A binder to this site on a ketosteroid isomerase-like protein from Nocardioidaceae faces a mixed chemical problem. Nonpolar side chains and glycines lie among acidic and basic residues, on a surface assembled from helix, strand and loop. Covering such a surface displaces water, which is favorable over nonpolar atoms but costly wherever a polar group is left without a partner.

The target sequence was: MSSVTLTRYYAAVDAGDLDGAMALLAPDVRSAILLPGRAVRGEDRQALRDYLTGRGDVVRRHVPLRQTTDGDLEFVYGKVVEDEGTTTGYFLASVRIDEAGLIAAYQVAFDTELSLLPDA

The starting binder was a nanobody (VHH) of 119 residues: EVQLVESGGGVVQPGGSLRLSCAASGFDIYFFGMSWVRQAPGKGPEWVSRIDDLKGKTYYADSVKGRFTISRDNSKNTLYLQMNSLRPEDTALYYCARWSRRLREFDSSSQGTLVTVSS

Predicted structure:
């Protein structure tokens, strides 16, 4: 299975286990979250915790569709589904894994409209 | 804890303007639909305006269209209502409310700020 660390991060996030999600991040993880009309950037774990807390109580799942690993980089292309199984958008997430096995850099781009895959 | 705190109400003459603010805490306003609702004395709540989550498309009740403008500043986590060309019938308690897609209802609202339009 490729992209093991990134997939574990999303599993913890989706389960509401924020402490478990933070444990997969380097303390000084740098992040860029590129959303429709907005970019959210961070310089530590707290920035990502704040972002996740700000999304509210919606039940959300990150569904991997394609994934690969190249050296210390992990990539996931996927979709986000909410509550009743409604797809709300598609994302490409990329992370760099440091020597301690932690996410040191996190970048994601999210789009509400375009799926790269025919049946996604 | 989710909180919405509004300000900017007051007394103004017909034709005047006011700007209402609604400061949000406990959540990121970017991810939620937000509305202004008003309640005139002795009447039920009336929806005034909405701004959607994400890109923030705006919608207005016919009674205020062209006179009121809803907006938000995501960096300040704050919702606004610019009210121009005010009329006596705009007199009401105005409050902001957060829409929950999961519950399909407003799940949080502010206490309200009084706007009085009179000579």
């Amino acid at each position: 299975m490729s992209s093991v660390t990134l997939t574990r991060y999303y599993a913890a996030v989706d389960a509401g286990d924020l402490d478990g999600a933070m444990a997969l991040l380097a303390p000084d993880v740098r992040s860029a979250i590129l959303l429709p009309g907005r970019a959210v950037r961070g310089e530590d774990r707290q920035a990502l915790r704040d972002y996740l807390t700000g999304r509210g109580d919606v039940v959300r799942r990150h569904v991997p569709l394609r994934q690969t690993t190249d050296g210390d980089l992990e990539f996931v292309y996927g979709k986000v589904v909410e509550d009743e199984g409604t797809t709300t958008g598609y994302f490409l997430a990329s992370v760099r894994i440091d020597e301690a096995g932690l996410i040191a850099a996190y970048q994601v781009a999210f789009d509400t409209e375009l799926s790269l895959l025919p049946d996604a | 804890e989710v909180q919405l705190v509004e300000s900017g109400g007051g007394v103004v003459q017909p034709g005047g303007s006011l700007r209402l603010s609604c400061a949000a805490s406990g959540f990121d306003i970017y991810f939620f639909g937000m509305s202004w609702v008003r309640q005139a004395p002795g009447k039920g709540p009336e929806w005034v305006s909405r701004i959607d989550d994400l890109k923030g498309k705006t919608y207005y009740a016919d009674s205020v269209k062209g006179r009121f403008t809803i907006s938000r500043d995501n960096s300040k986590n704050t919702l606004y209502l610019q009210m121009n060309s005010l009329r006596p019938e705009d007199t009401a308690l105005y409050y902001c409310a957060r829409w929950s897609r999961r519950l399909r209802e407003f799940d949080s609202s502010s206490q309200g700020t009084l706007v009085t339009v009179s000579s």

Residues are numbered sequentially along each chain, without an antibody numbering scheme. Binding was never measured; all structures and effects described here were computed. The starting design, which could not be placed reliably on the target, served as the first lead.

## Step 1: Tyr30Phe

The binder with Tyr30Phe was predicted to be a weaker hit than the starting design. The mutation removed a hydroxyl from the binder's first complementarity-determining region (CDR1). Neither version settled into a credible complex, so no contact could explain the difference, and the mutation was dropped.

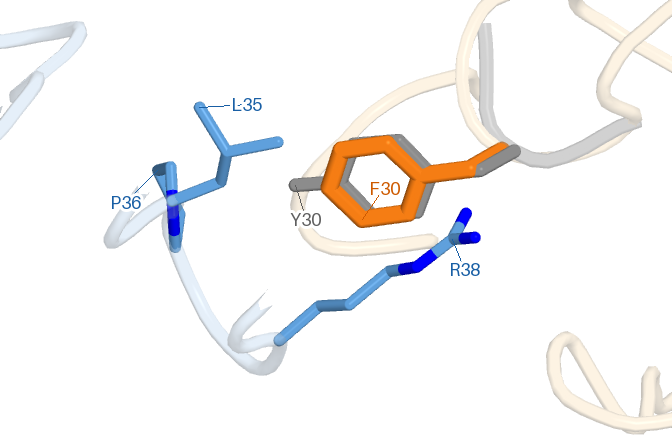
Tyr30Phe is shown with the old side chain in gray, the new one in orange, and target Leu35, Pro36 and Arg38 in blue. The close-ups each come from a single predicted structure, whose polar contacts are dashed; the text goes by what most predictions agree on, which may be fewer bonds.

## Step 2: Asp28Phe + Glu105Arg

Taken together, Asp28Phe + Glu105Arg appeared to favor binding in the prediction, and this variant became the current lead. A defined complex emerged, with Phe28 of CDR1 lying against target Arg38, Val40, Tyr51 and Gly54 and forming a main-chain hydrogen bond with that glycine. Arg105, in CDR3, made no consistent contact. The ring was a plausible anchor between strand and helix, but this step could not separate the two mutations.

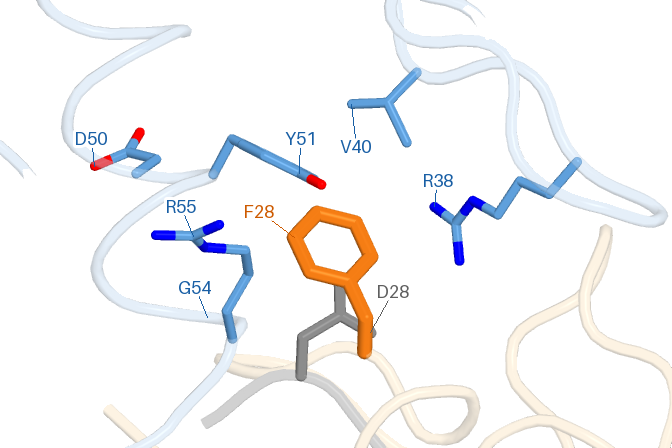
Asp28Phe is shown among target Arg38, Val40, Tyr51 and Gly54.

## Step 3: Phe32Leu

Introduced into the binder, Phe32Leu severely compromised the predicted affinity and was discarded. Phe32 of CDR1 had rested on target Arg55 and Gly56, where the helix gives way to a loop. With leucine, the binder lost its defined position. Leucine is also nonpolar, so the size or flat face of the ring probably mattered.

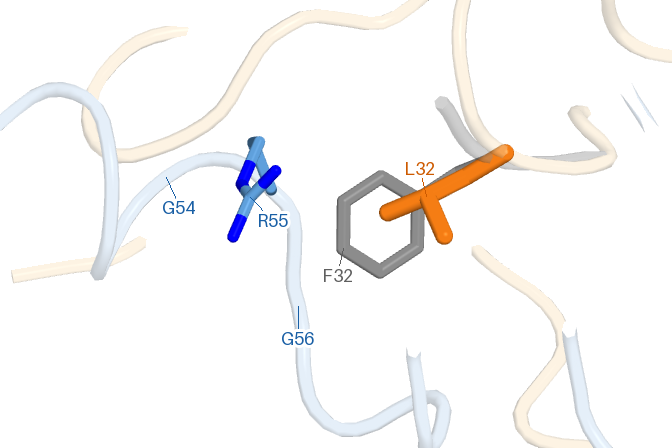
Phe32Leu is overlaid on the earlier design's pose, beside target Gly54, Arg55 and Gly56.

## Step 4: Lys55Ser

For modelled binding to the target, Lys55Ser was harmful, and lysine was kept. This CDR2 residue had leaned on target Thr112, whereas the serine variant could not be placed with confidence. Serine may have been too short to replace the contact made by lysine's long side chain.

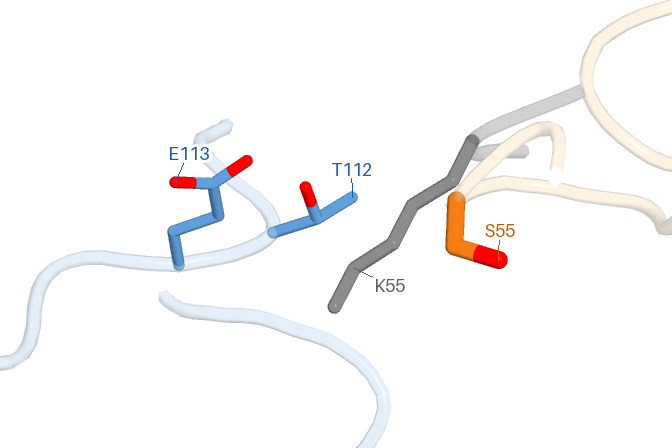
Lys55Ser is shown with target Thr112 and Glu113.

## Step 5: Gly26Asn

The binder with Gly26Asn was computed to be a hit comparable to the current lead. At the start of CDR1, glycine and asparagine alike only grazed target Gly54, suggesting a peripheral position where an amide had little to offer. The mutation was not carried forward.

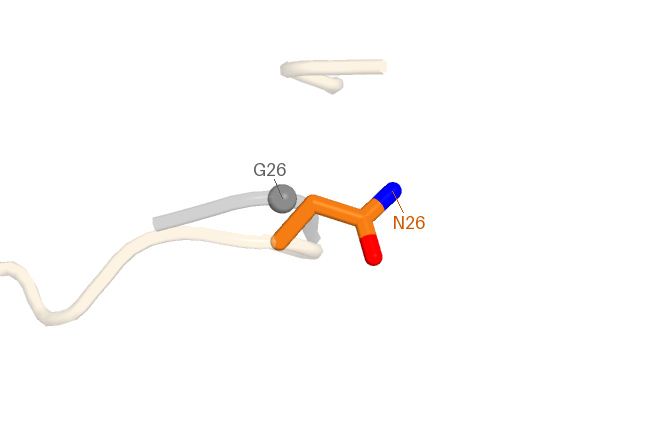
Gly26Asn is shown with no target residue near enough to draw.

## Step 6: Tyr30Phe

Taken on its own in the current lead, Tyr30Phe was predicted to favor binding strongly and was adopted. Tyr30 had contacted target Leu35 and Pro36, while Phe30 lay against Pro36 and Phe110. In the binder's framework, Asn74 exchanged a hydrogen bond to target Arg38 for one to the backbone of Pro36, and Ser75 gained a main-chain hydrogen bond with target Gly37.

Losing the hydroxyl may have let the ring settle into nonpolar surroundings. Since the same mutation was unfavorable in step 1, its benefit apparently depended on the complex established in step 2.

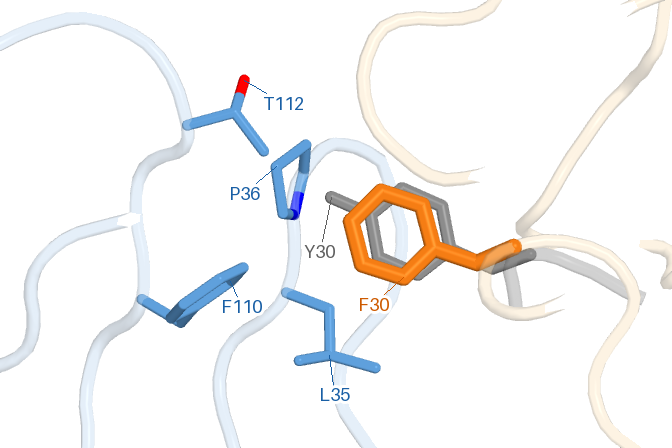
Tyr30Phe is shown among target Leu35, Pro36, Phe110 and Thr112.

## Step 7: Phe32Ile

Introducing Phe32Ile compromised the expected affinity, and the current lead stood. Isoleucine scarcely reached target Arg55 and Gly56, which the ring had covered, and a new contact between binder Phe30 and target Thr112 did not compensate. As with leucine, a branched aliphatic chain seemed a poor substitute for a flat ring.

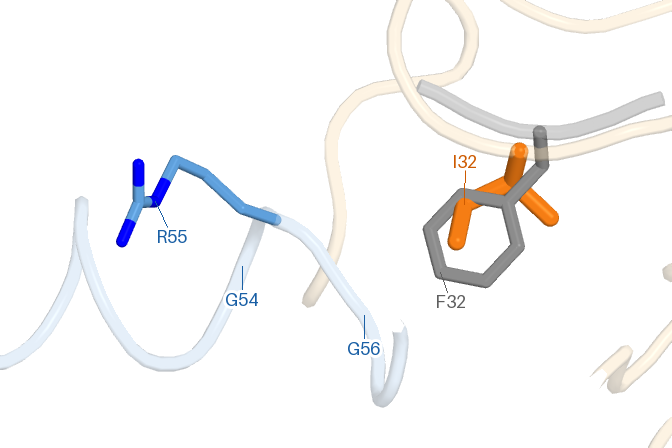
Phe32Ile is shown beside target Gly54, Arg55 and Gly56.

## Step 8: Phe28Asp

For predicted binding, the reversion Phe28Asp was very harmful and was rejected. Without the ring against target Arg38, Val40, Tyr51 and Gly54, no reliable complex remained. Because binder Arg105 was still present, this step isolated the importance of Phe28, whose broad nonpolar surface a small carboxylate presumably could not replace.

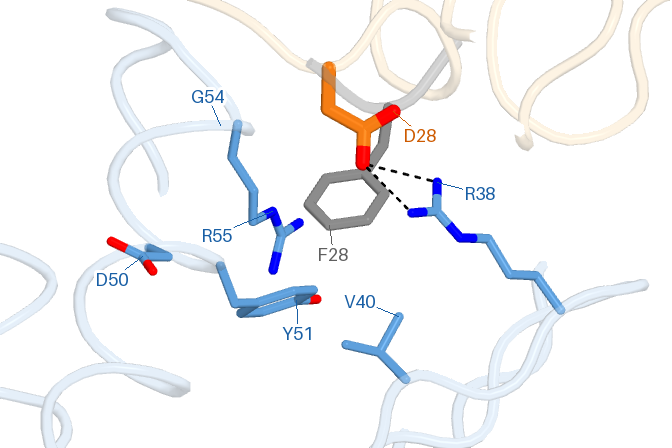
Phe28Asp is shown among target Arg38, Val40, Tyr51 and Gly54.

## Step 9: Phe31Met + Arg102Phe

The binder with Phe31Met + Arg102Phe was modelled as a much weaker hit than the current lead and was set aside. Phe31 of CDR1 had nestled against target Leu35, Tyr51 and Arg55, and Arg102 of CDR3 had formed a salt bridge with target Asp57. The variant had no dependable placement. An aromatic contact and a charge pair were removed at once, so either or both could have been responsible.

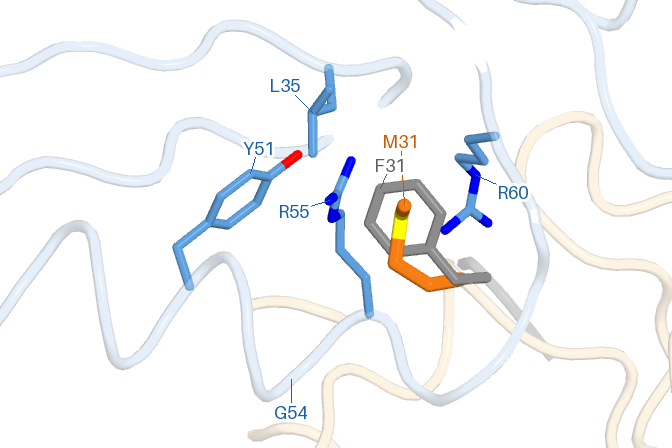
Phe31Met is shown with target Leu35, Tyr51 and Arg55.

## Step 10: Arg101Phe

On its own, Arg101Phe appeared to disfavor binding strongly in the calculation, so arginine stayed. This CDR3 residue had lain against target Val58 while forming salt bridges with Glu82 and Asp83. With phenylalanine, the binder's position became uncertain. The loss of charge beside two carboxylates, the rigid bulk of the ring, or both may have been the cause.

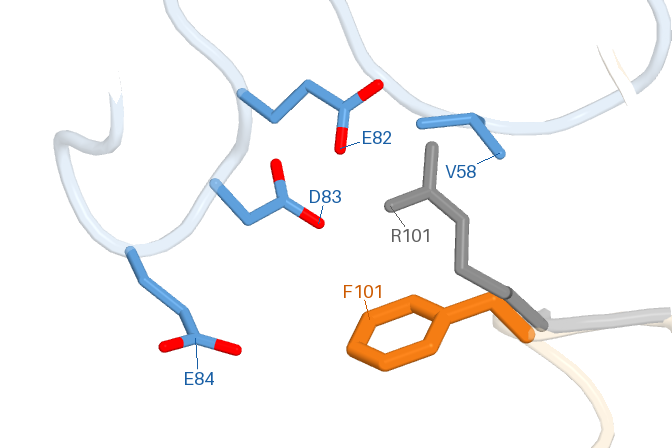
Arg101Phe is shown with target Val58, Glu82, Asp83 and Glu84.

## Step 11: Phe31Tyr + Leu54Arg

Introduced together, Phe31Tyr + Leu54Arg lowered the predicted affinity, and neither was retained. Tyr31 gained a hydrogen bond to target Tyr51 but lost contact with Leu35. In CDR2, Leu54 had touched target Thr88, whereas Arg54 reached Thr112 and paired with Glu82, close to the like charge of Arg60. Binder Phe30 also met target Thr112. Lost packing or repulsion may have outweighed these gains, though neither mutation could be singled out.

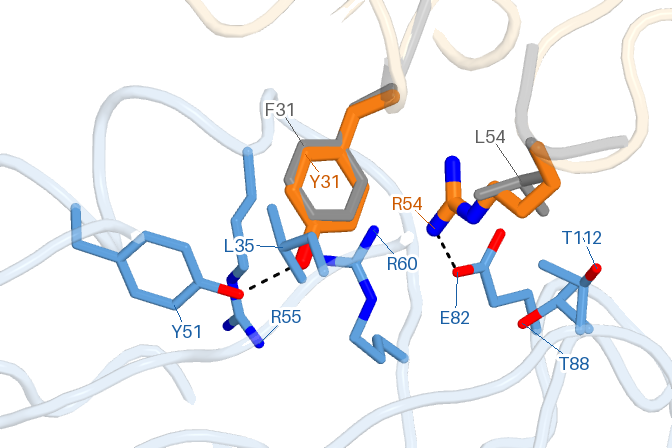
Phe31Tyr + Leu54Arg is shown with target Leu35, Tyr51, Arg60, Glu82, Thr88 and Thr112.

## Step 12: Arg101Trp

For computed binding, Arg101Trp was very harmful and was discarded. Tryptophan only brushed target Asp57 and Val58, and the salt bridges to Glu82 and Asp83 were gone. As in step 10, a large neutral ring seemed ill suited to this acidic patch.

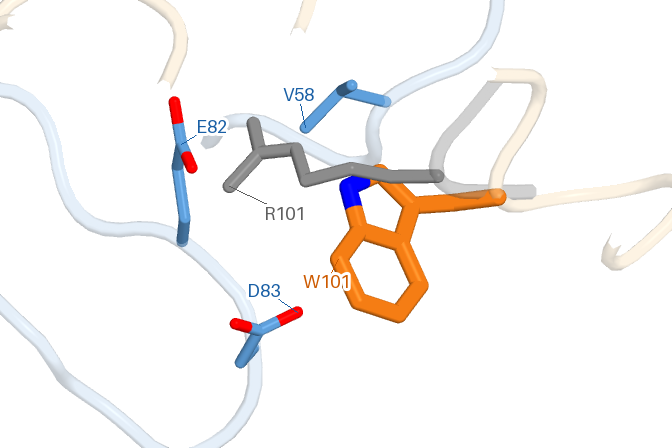
Arg101Trp is shown beside target Val58, Glu82 and Asp83.

## Step 13: Phe27Gly

The binder with Phe27Gly was predicted to be a far weaker hit, leaving the current lead unchanged. Both residues made only glancing contact with target Gly54, which did not explain the result. Elsewhere, binder Lys55 lost contact with target Glu113 and binder Arg101 lost its bridge to target Asp83, while binder Asn74 regained its hydrogen bond to target Arg38. Phe27 may have supported the shape of CDR1, which a flexible glycine would loosen.

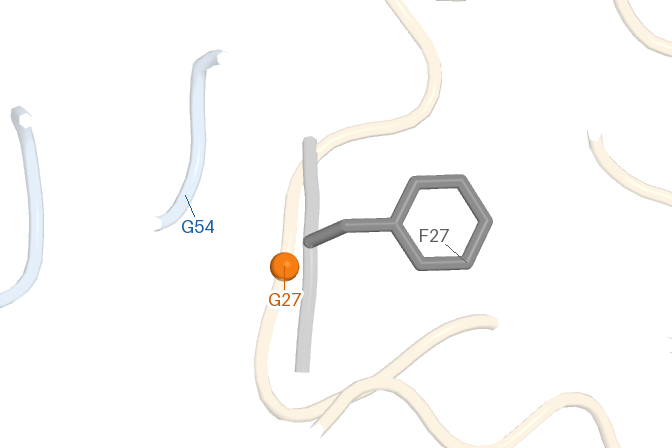
Phe27Gly is shown near target Gly54.

## Step 14: Asp53Arg

Taken alone, Asp53Arg appeared to favor binding in the model and joined the current lead. Asp53 of CDR2 had held a negative charge near target Glu82. Arginine formed a salt bridge there and also lay against target Val58, while binder Arg101 gave up its own bridge to Glu82. Turning repulsion into attraction probably outweighed the cost of approaching target Arg60.

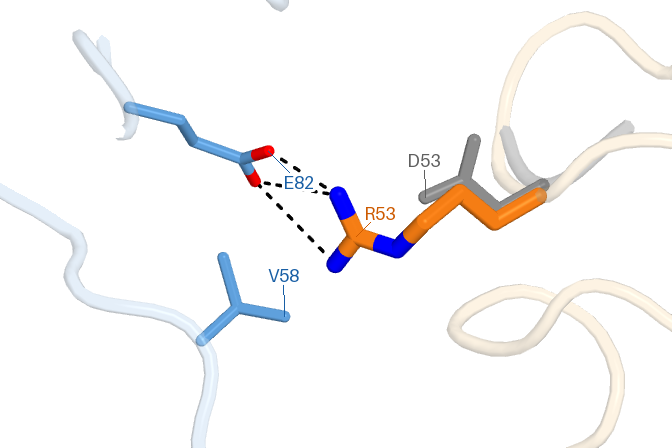
Asp53Arg is shown with target Val58 and Glu82.

## Step 15: Arg101Thr

Introduced into this binder, Arg101Thr conserved the predicted affinity but was not adopted. Threonine kept the contact with target Val58 and lost the bridge to Asp83, which therefore seemed dispensable. The contrast with steps 10 and 12 allowed two readings: binder Arg53 had taken over the pairing with target Glu82, or threonine fitted where large rings did not. Both background and substitute differed, so the question remained open.

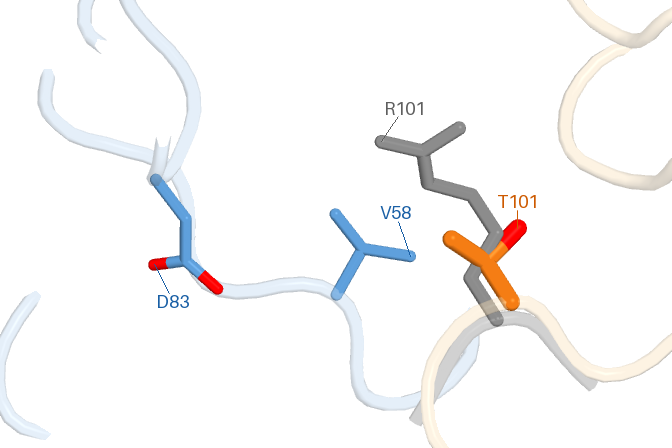
Arg101Thr is shown beside target Val58 and Asp83.

## Step 16: Phe28Asp + Phe32His

For modelled binding, Phe28Asp + Phe32His was very harmful, and both were rejected. Asp28 formed a salt bridge with target Arg38 and kept the main-chain bond to Gly54, but lost the packing against Val40, Tyr51 and Gly54. His32 hydrogen-bonded to the backbone of target Gly54 instead of covering Arg55 and Gly56, and binder Asn74 again bonded to target Arg38. The added polar contacts apparently could not repay the lost packing.

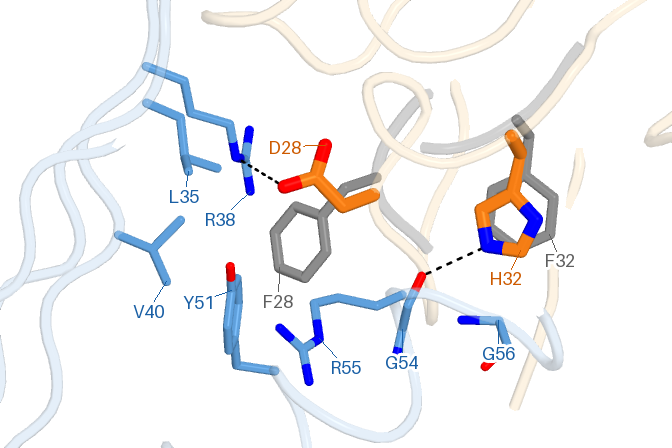
Phe28Asp + Phe32His is shown with target Arg38, Val40, Tyr51, Gly54, Arg55 and Gly56.

## Step 17: Phe28Asp

The binder with Phe28Asp alone was computed to be a weaker hit than the current lead, and Phe28 stayed. Aspartate again paired with target Arg38 and kept the Gly54 hydrogen bond, but lacked the ring's packing. Unlike in step 8, a defined complex survived, perhaps steadied by binder Arg53. The penalty was smaller than in step 16, implying that Phe32His had carried a cost of its own.

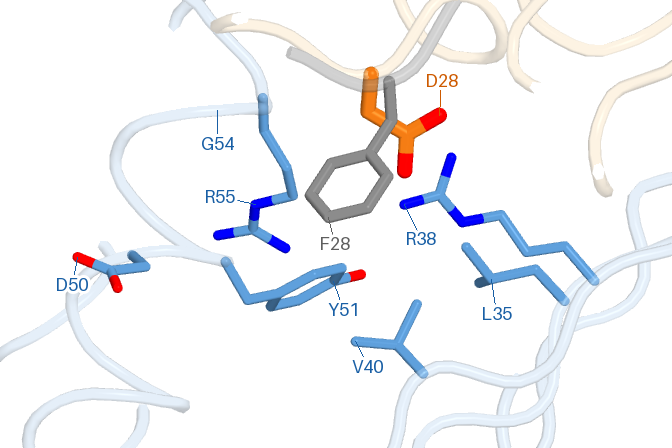
Phe28Asp is shown with target Arg38, Val40, Tyr51 and Gly54.

## The final design and the target's preferences

The best design overall was the lead from step 14: EVQLVESGGGVVQPGGSLRLSCAASGFFIFFFGMSWVRQAPGKGPEWVSRIDRLKGKTYYADSVKGRFTISRDNSKNTLYLQMNSLRPEDTALYYCARWSRRLRRFDSSSQGTLVTVSS

It carried Asp28Phe + Tyr30Phe + Asp53Arg + Glu105Arg and was predicted to bind far better than the starting nanobody, although confidence in its modelled interface was only moderate.

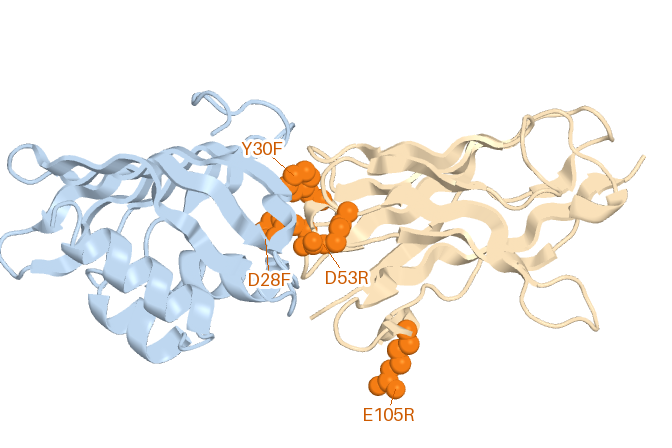
The final complex is shown with the target in pale blue, the binder in pale orange, and side chains that differ from the start as orange spheres.

The predictions favored an aromatic CDR1. Binder Phe28 covered target Arg38, Val40, Tyr51 and Gly54; Phe30 met target Pro36, Phe110 and Thr112; and Phe32 lay over target Arg55 and Gly56. Binder Phe31 joined them against target Leu35, Tyr51 and Arg55, although it was never changed alone, and Phe27 appeared to give indirect support.

Beside these rings, the predictions favored positive charge facing the target's acids, most clearly binder Arg53 opposite Glu82. Binder Arg102 paired with target Asp57, but its contribution was not isolated, nor was that of binder Arg105. Binder position 55 preferred lysine to serine against target Thr112, and position 101 accepted arginine or threonine against target Val58 once Arg53 was present.

By the same predictions, a binder should avoid glycine at 27, aspartate at 28 or 53, branched aliphatic residues and probably histidine at 32, and large aromatic rings at 101. At this site, a new hydrogen bond or salt bridge did not appear to be worth the loss of a well-seated phenylalanine.